Scientist: The target is the molybdopterin synthase sulfur carrier subunit: MDDLGSDIKAVKIKLLFFGSLAESMGEREIEVVLSKGTTISQLLDRFQLSDIVNNGVKVAINGEIIQNHGEIIADSSEVAFLPPFSGG

The starting binder is this nanobody: EVQLVESGGGLVQPGGSLTLSCAASGFTIKFWTMAWYRQAPGKKRELVAGIDNGGSTKYMDSVKGRFTISRDNAKNSVYLQMNSLRAEDTAVYYCARLLPTDSYDESAVTSWGQGTLVTVSS

Predicted structure:
Amino acid sequence: MDDLGSDIKAVKIKLLFFGSLAESMGEREIEVVLSKGTTISQLLDRFQLSDIVNNGVKVAINGEIIQNHGEIIADSSEVAFLPPFSGG
Amino acid sequence: EVQLVESGGGLVQPGGSLTLSCAASGFTIKFWTMAWYRQAPGKKRELVAGIDNGGSTKYMDSVKGRFTISRDNAKNSVYLQMNSLRAEDTAVYYCARLLPTDSYDESAVTSWGQGTLVTVSS
């Protein structure tokens, strides 16, 4: 019997940080484990990123900008944080 | 480069108090869980106290009511106030940056400080 009873209630994702955000985080890329069912909004709150997103940083999942932050983040997703154009 | 620098360790009498400080550079602590671990001679390193990026705290049972962890995001620093110190608190204390998850397992630690020695002795 496979040990599938061990907890598969988590997803592993990659967070990508660009520009000055990478400097503030101290990382350009991190892997994180989240509870299955974690939404984009919850991820933003957990990392204290809600304010910067409200002020123009865009969220992209697997290369596509996402506007619905109630969406659940799937396993193996790449979540990128994209600052706006400078001068802007 | 990410750095965590502890200070405030030293020799103290039983019943005394110390405040440990952890100054962070190369990143903003605002986004991260921060914690203090300790390692006594011949023992495994263990969580002492943690504070997530929202300010929620966790303490090991033997330090509850005696130790207080705090963070000051504006000063990019984390503190451990240690009161009513006992000989069993003698250890090297390490500041750590962790992924902001619900886990304080050492696998969540992304960076360690070099440690500061606390000795509690008569």

How does it sit?

Colleague: Numbering sequentially along each chain, the binder's CDR1 lies against target Ser24, Met25, Glu27, Gln48 and Leu49. Its CDR2 meets target Arg46 and Gln48. In CDR3, Arg97 forms a salt bridge with target Glu27, and Pro100 rests on target Phe47. All structures and outcomes here are computed, so experiments might disagree.

Scientist: Does binding go down after changing leucine 99 to phenylalanine in CDR3?

Colleague: Yes, predicted binding falls sharply. Leu99 only grazes the target strand at Ile30, Glu31 and Val32, and with Phe99 no reliable pose emerges. The ring may be too bulky there.

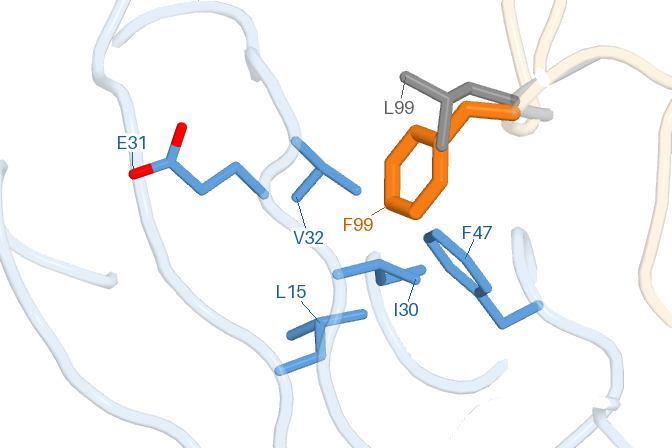
Leucine 99 to phenylalanine is overlaid on the earlier pose near target Ile30, Glu31 and Val32, with the old side chain gray, the new orange and target residues blue. These views use one predicted model apiece and draw its polar contacts as dashes; the discussion ignores those that don't recur across predictions.

Scientist: Would asparagine 53 to tyrosine in CDR2 compromise the binder's hold?

Colleague: Yes, severely, the prediction says. Asn53 hydrogen-bonds to the backbone of target Arg46 and lies against Gln48, whereas the variant cannot be placed with confidence. A long aromatic probably cannot reproduce the short amide's bond.

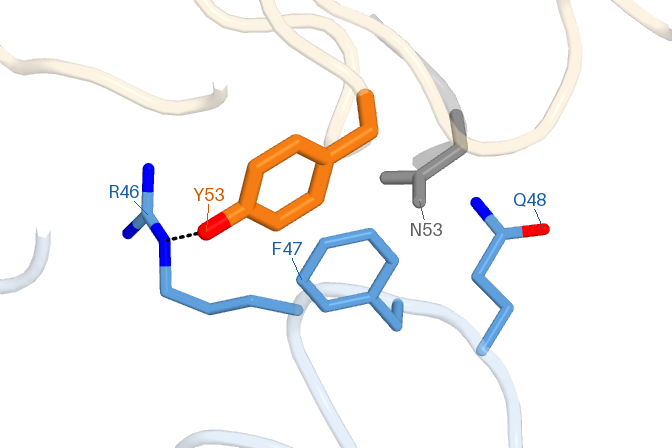
Asparagine 53 to tyrosine is shown with target Arg46, Phe47 and Gln48.

Scientist: Is threonine 28 to serine with phenylalanine 31 to tyrosine, both in CDR1, an improvement on the running best?

Colleague: Yes, a predicted improvement, and both edits carry forward. Binder position 28 keeps its backbone-to-backbone hydrogen bond with target Ser24, and either ring at 31 sits against target Met25, Gln48 and Leu49. These unchanged contacts don't explain the gain, and neither edit can be credited alone.

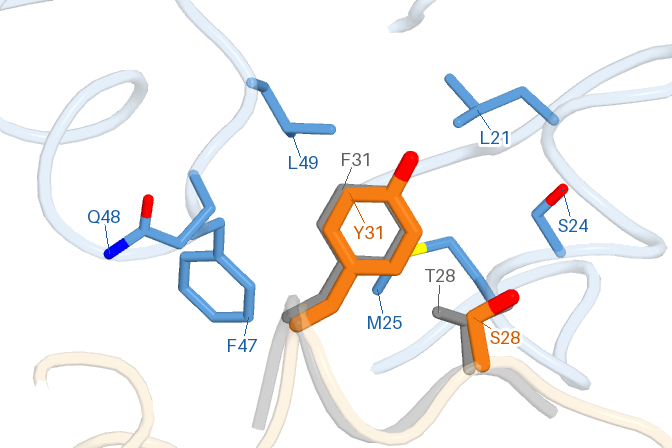
Threonine 28 to serine and phenylalanine 31 to tyrosine appear with target Ser24, Met25, Gln48 and Leu49.

Scientist: What's the likely effect of phenylalanine 27 to tyrosine with tryptophan 32 to glutamine, in CDR1?

Colleague: A large loss in predicted binding, with no dependable pose. Binder Phe27 only skims the target, but Trp32 hydrogen-bonds to the backbone of target Met25 and covers Met25, Glu27 and Ile30. Losing that broad ring is a plausible cause, though the edits aren't separated.

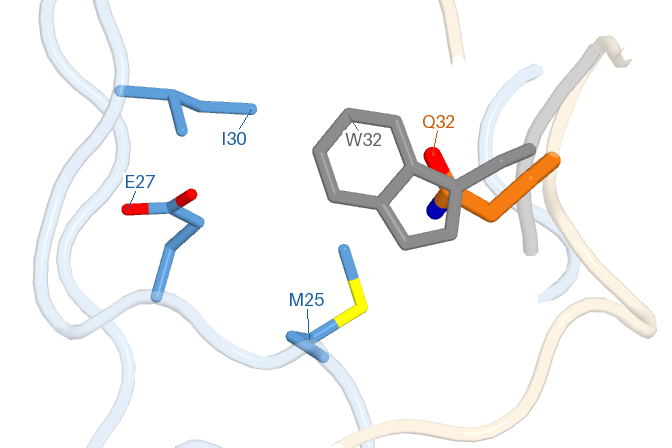
Tryptophan 32 to glutamine is overlaid on the earlier pose beside target Met25, Glu27 and Ile30.

Scientist: Is the candidate with asparagine 53 to leucine predicted to bind more strongly?

Colleague: No, it is predicted to bind far more weakly. Leu53 rests against target Phe47 and Gln48 but loses the bond to the Arg46 backbone. Since leucine is similar in size, the polar amide seems to be what matters.

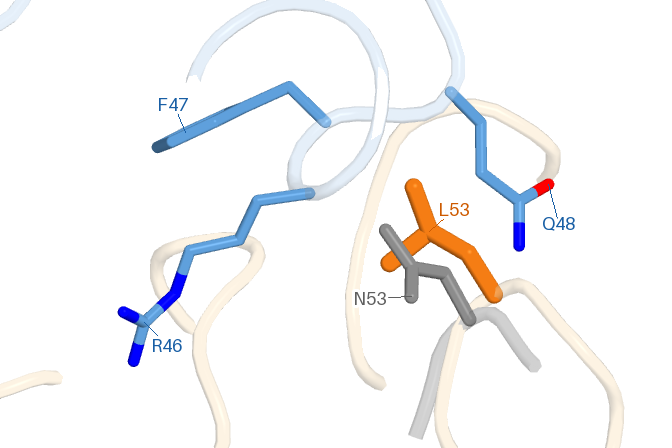
Asparagine 53 to leucine is shown with target Arg46, Phe47 and Gln48.

Scientist: Does binding drop after changing lysine 30 to serine in CDR1?

Colleague: Yes, computed binding drops. Both residues merely brush target Gln48. Binder Asn53 gains a backbone hydrogen bond to that glutamine, but Trp32 loses its packing against target Ile30, which may cost more.

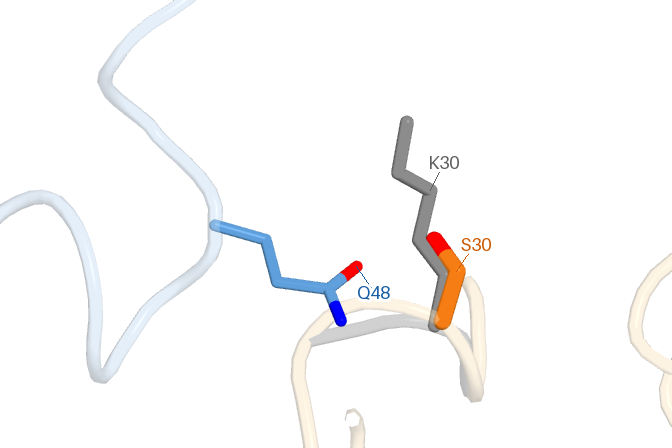
Lysine 30 to serine appears beside target Gln48.

Scientist: Would lysine 30 to phenylalanine loosen the hold?

Colleague: Unlikely; the hold is expected to tighten, and this becomes the running best. Phe30 lies against target Gln48 and makes a backbone hydrogen bond to it. Binder Asn53 gains one too, but it also does with Ser30, so Phe30's own contacts are the likelier explanation.

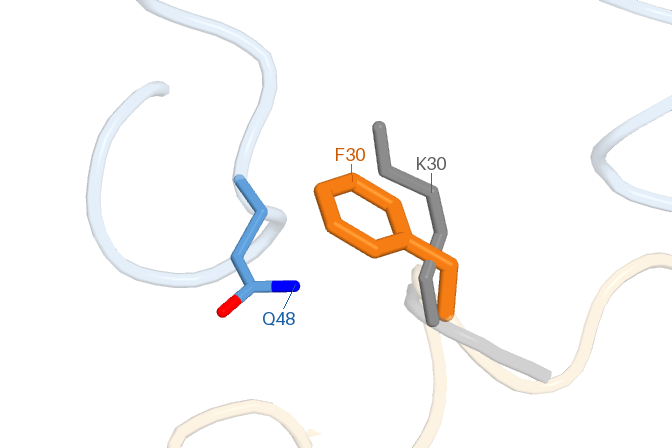
Lysine 30 to phenylalanine appears beside target Gln48.

Scientist: Does alanine 108 to asparagine in CDR3 improve on the running best?

Colleague: No, the predictions are roughly equal, so Ala108 stays. Neither residue keeps a lasting contact with the target, which probably explains the tie.

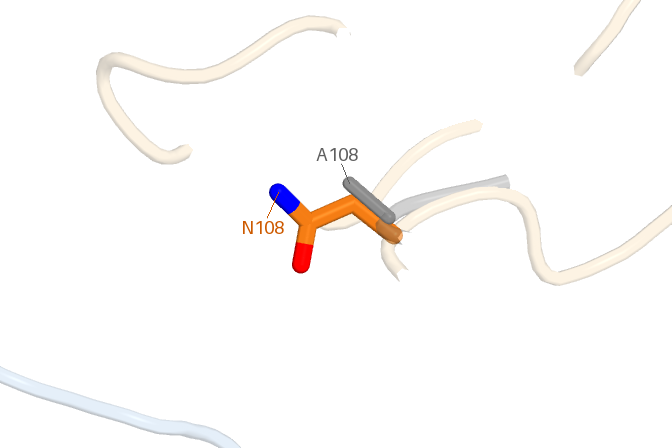
Alanine 108 to asparagine is shown, with no target residue near enough to draw.

Scientist: What's the likely effect of tyrosine 31 to leucine?

Colleague: A large computed loss in binding. Tyr31 nestles against target Ser24, Met25 and Leu49, while the leucine candidate finds no convincing pose. Hydrophobicity alone seems insufficient, and this patch may need a flat ring.

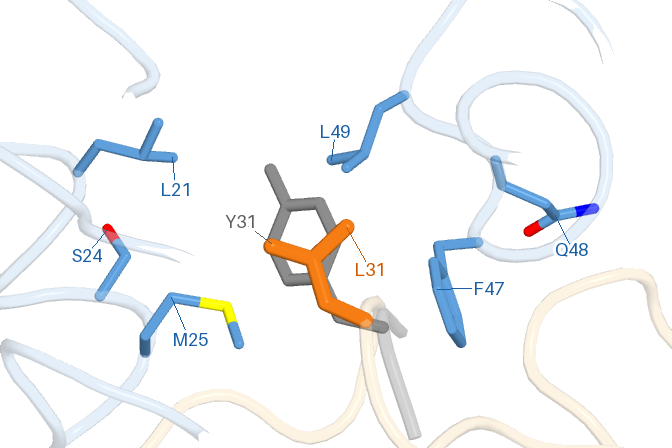
Tyrosine 31 to leucine is shown with target Ser24, Met25 and Leu49.

Scientist: Is binding stronger with phenylalanine 30 to leucine?

Colleague: No, it is modelled as much weaker. Leu30 hardly reaches target Gln48 and loses the backbone bond to it, while binder Arg97 loses a hydrogen bond to the backbone of target Met25. The ring may help seat the wider interface.

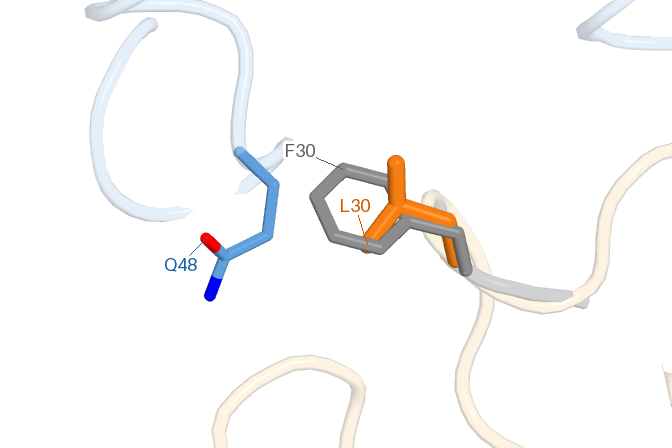
Phenylalanine 30 to leucine appears beside target Gln48.

Scientist: After phenylalanine 30 to asparagine, does binding go down?

Colleague: Yes, predicted binding falls steeply. The packing and backbone bond with target Gln48 give way to a glancing touch. A small polar side chain apparently cannot stand in for the ring either.

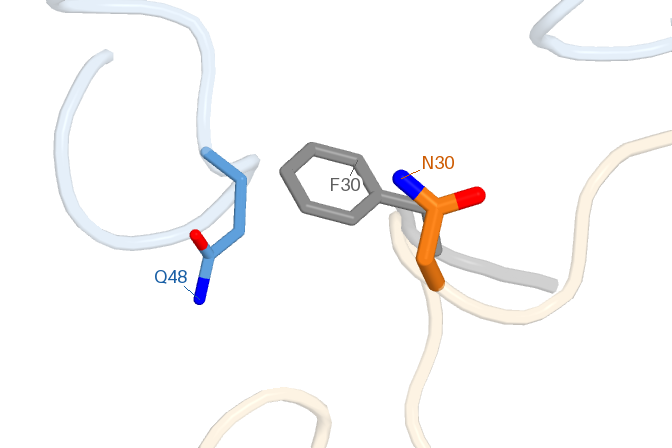
Phenylalanine 30 to asparagine appears beside target Gln48.

Scientist: Would tyrosine 31 to phenylalanine compromise the hold?

Colleague: Unlikely; the predicted hold is about the same, and Tyr31 stays. Phe31 keeps the contacts with target Ser24, Met25 and Leu49 and adds Ile52. That suggests the ring does the work and the hydroxyl is dispensable.

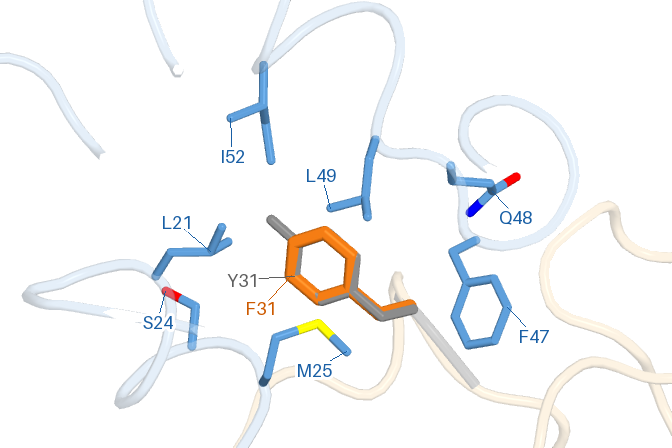
Tyrosine 31 to phenylalanine is shown with target Ser24, Met25, Leu49 and Ile52.

Scientist: Is tyrosine 31 to lysine, with aspartate 102 to glutamate in CDR3, an improvement?

Colleague: No, it is predicted to be a big step backward, without a trustworthy pose. Binder Asp102 only grazes target Arg46, whereas Lys31 replaces the ring against target Met25 and Leu49. A charge probably suits that greasy patch poorly, though either edit could contribute.

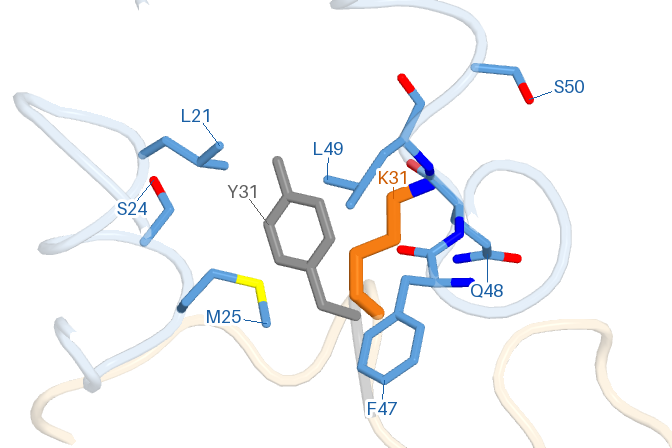
Tyrosine 31 to lysine is overlaid on the earlier pose near target Ser24, Met25 and Leu49.

Scientist: What's the likely effect of glycine 26 to threonine in CDR1?

Colleague: A loss in modelled binding. Either residue just skims target Glu23 and Gly26, but the binder's framework Val2 no longer rests on target Gly26. Glycine may allow a loop shape that branched threonine disturbs.

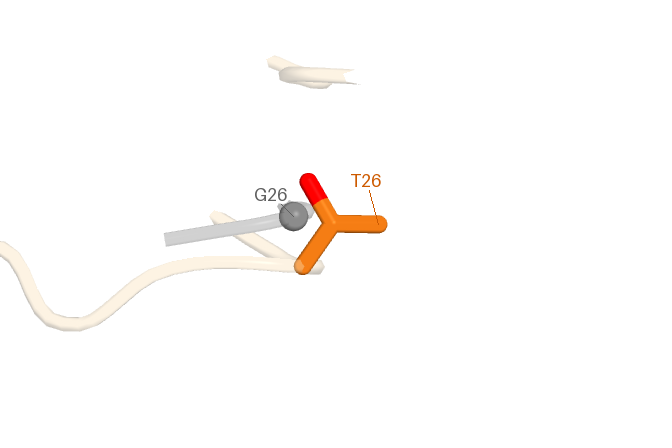
Glycine 26 to threonine is shown, with no target residue near enough to draw.

Scientist: On the present running best, does leucine 99 to phenylalanine give stronger binding?

Colleague: No, predicted binding is far weaker. Leu99 now sits against target Val32, and Phe99 reaches both Ile30 and Val32. The contacts don't explain the loss, but touching more of the target need not mean fitting better.

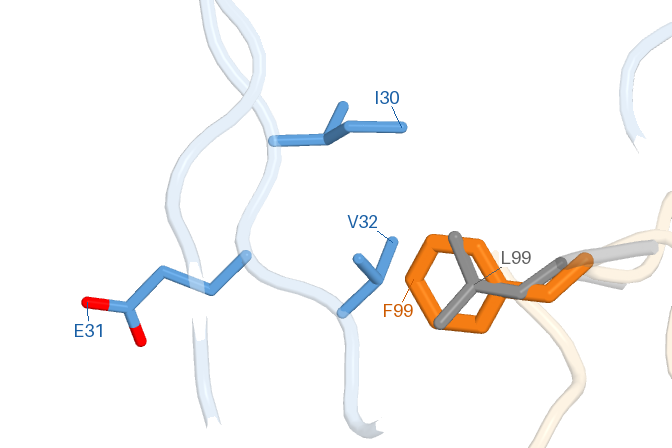
Leucine 99 to phenylalanine appears with target Ile30, Glu31 and Val32.

Scientist: Does binding fall with phenylalanine 27 to arginine plus proline 100 to glutamine?

Colleague: Yes, it is expected to fall a long way, and the pose becomes uncertain. Binder Phe27 lightly touches target Glu23 through Gly26, and Pro100 leans on target Phe47. The edits might unsettle CDR1, remove nonpolar packing in CDR3, or both.

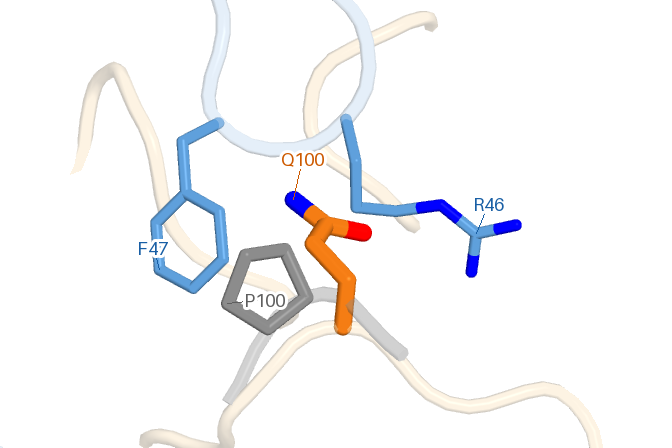
Proline 100 to glutamine is overlaid on the earlier pose beside target Arg46 and Phe47.

Scientist: Would tyrosine 31 to valine with asparagine 53 to histidine weaken the hold?

Colleague: Yes, greatly in the prediction, which yields no reliable placement. This replaces both the ring against target Met25 and Leu49 and the amide bonded to target Arg46. Other single edits suggest both positions are sensitive, so neither takes sole blame.

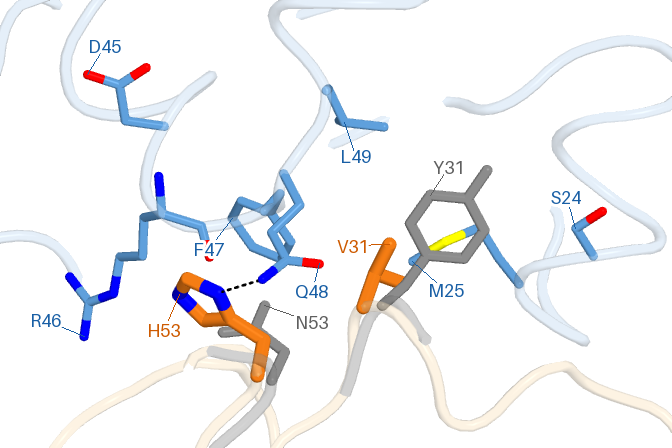
Tyrosine 31 to valine and asparagine 53 to histidine appear with target Met25, Arg46, Gln48 and Leu49.

Scientist: Does glycine 54 to lysine in CDR2 improve on the running best?

Colleague: Yes, it is a predicted improvement, and the edit is kept. Gly54 only brushes target Gln48. Lys54 lies against target Asp45, hydrogen-bonds to its backbone and forms a salt bridge with it. A long, positive side chain seems well matched to this acidic helix residue.

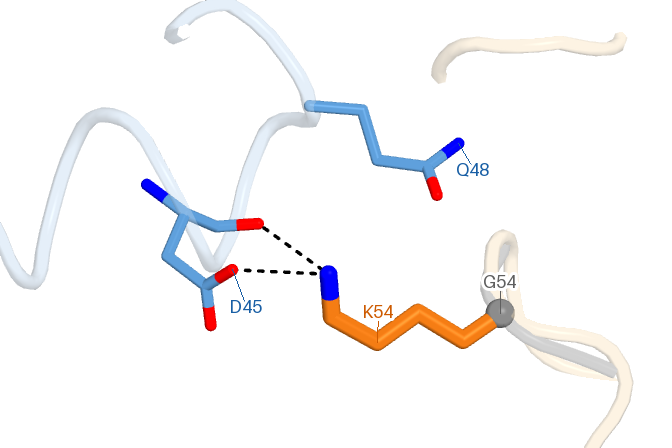
Glycine 54 to lysine is shown with target Asp45 and Gln48.

Scientist: Which design is best overall?

Colleague: That last candidate: EVQLVESGGGLVQPGGSLTLSCAASGFSIFYWTMAWYRQAPGKKRELVAGIDNKGSTKYMDSVKGRFTISRDNAKNSVYLQMNSLRAEDTAVYYCARLLPTDSYDESAVTSWGQGTLVTVSS

It combines threonine 28 to serine, lysine 30 to phenylalanine, phenylalanine 31 to tyrosine and glycine 54 to lysine. It is predicted to be far better than the start, with a confidently modelled interface.

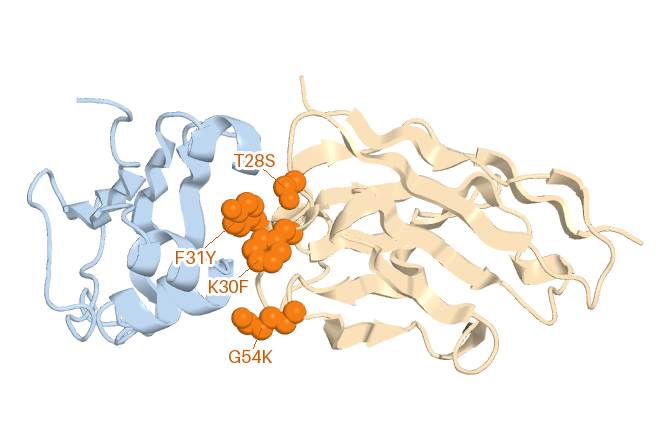
The whole final complex shows the target in pale blue, the binder in pale orange and side chains that differ from the start as orange spheres.

Scientist: What does this target want from a binder?

Colleague: The predictions favor an aromatic CDR1: phenylalanine at 30 against target Gln48, tyrosine or phenylalanine at 31 over target Met25 and Leu49, and probably Trp32 across target Met25, Glu27 and Ile30. In CDR2 they favor Asn53's small amide for the backbone of target Arg46, and Lys54's positive charge for target Asp45.

Binder Val2, Ser28, Arg97 and Pro100 complete the modelled interface at target Gly26, Ser24, Glu27 and Phe47 respectively, though none is tested alone. The predictions argue against nonaromatic replacements at binder positions 30 and 31, leucine or tyrosine at 53, threonine at 26 and phenylalanine at 99.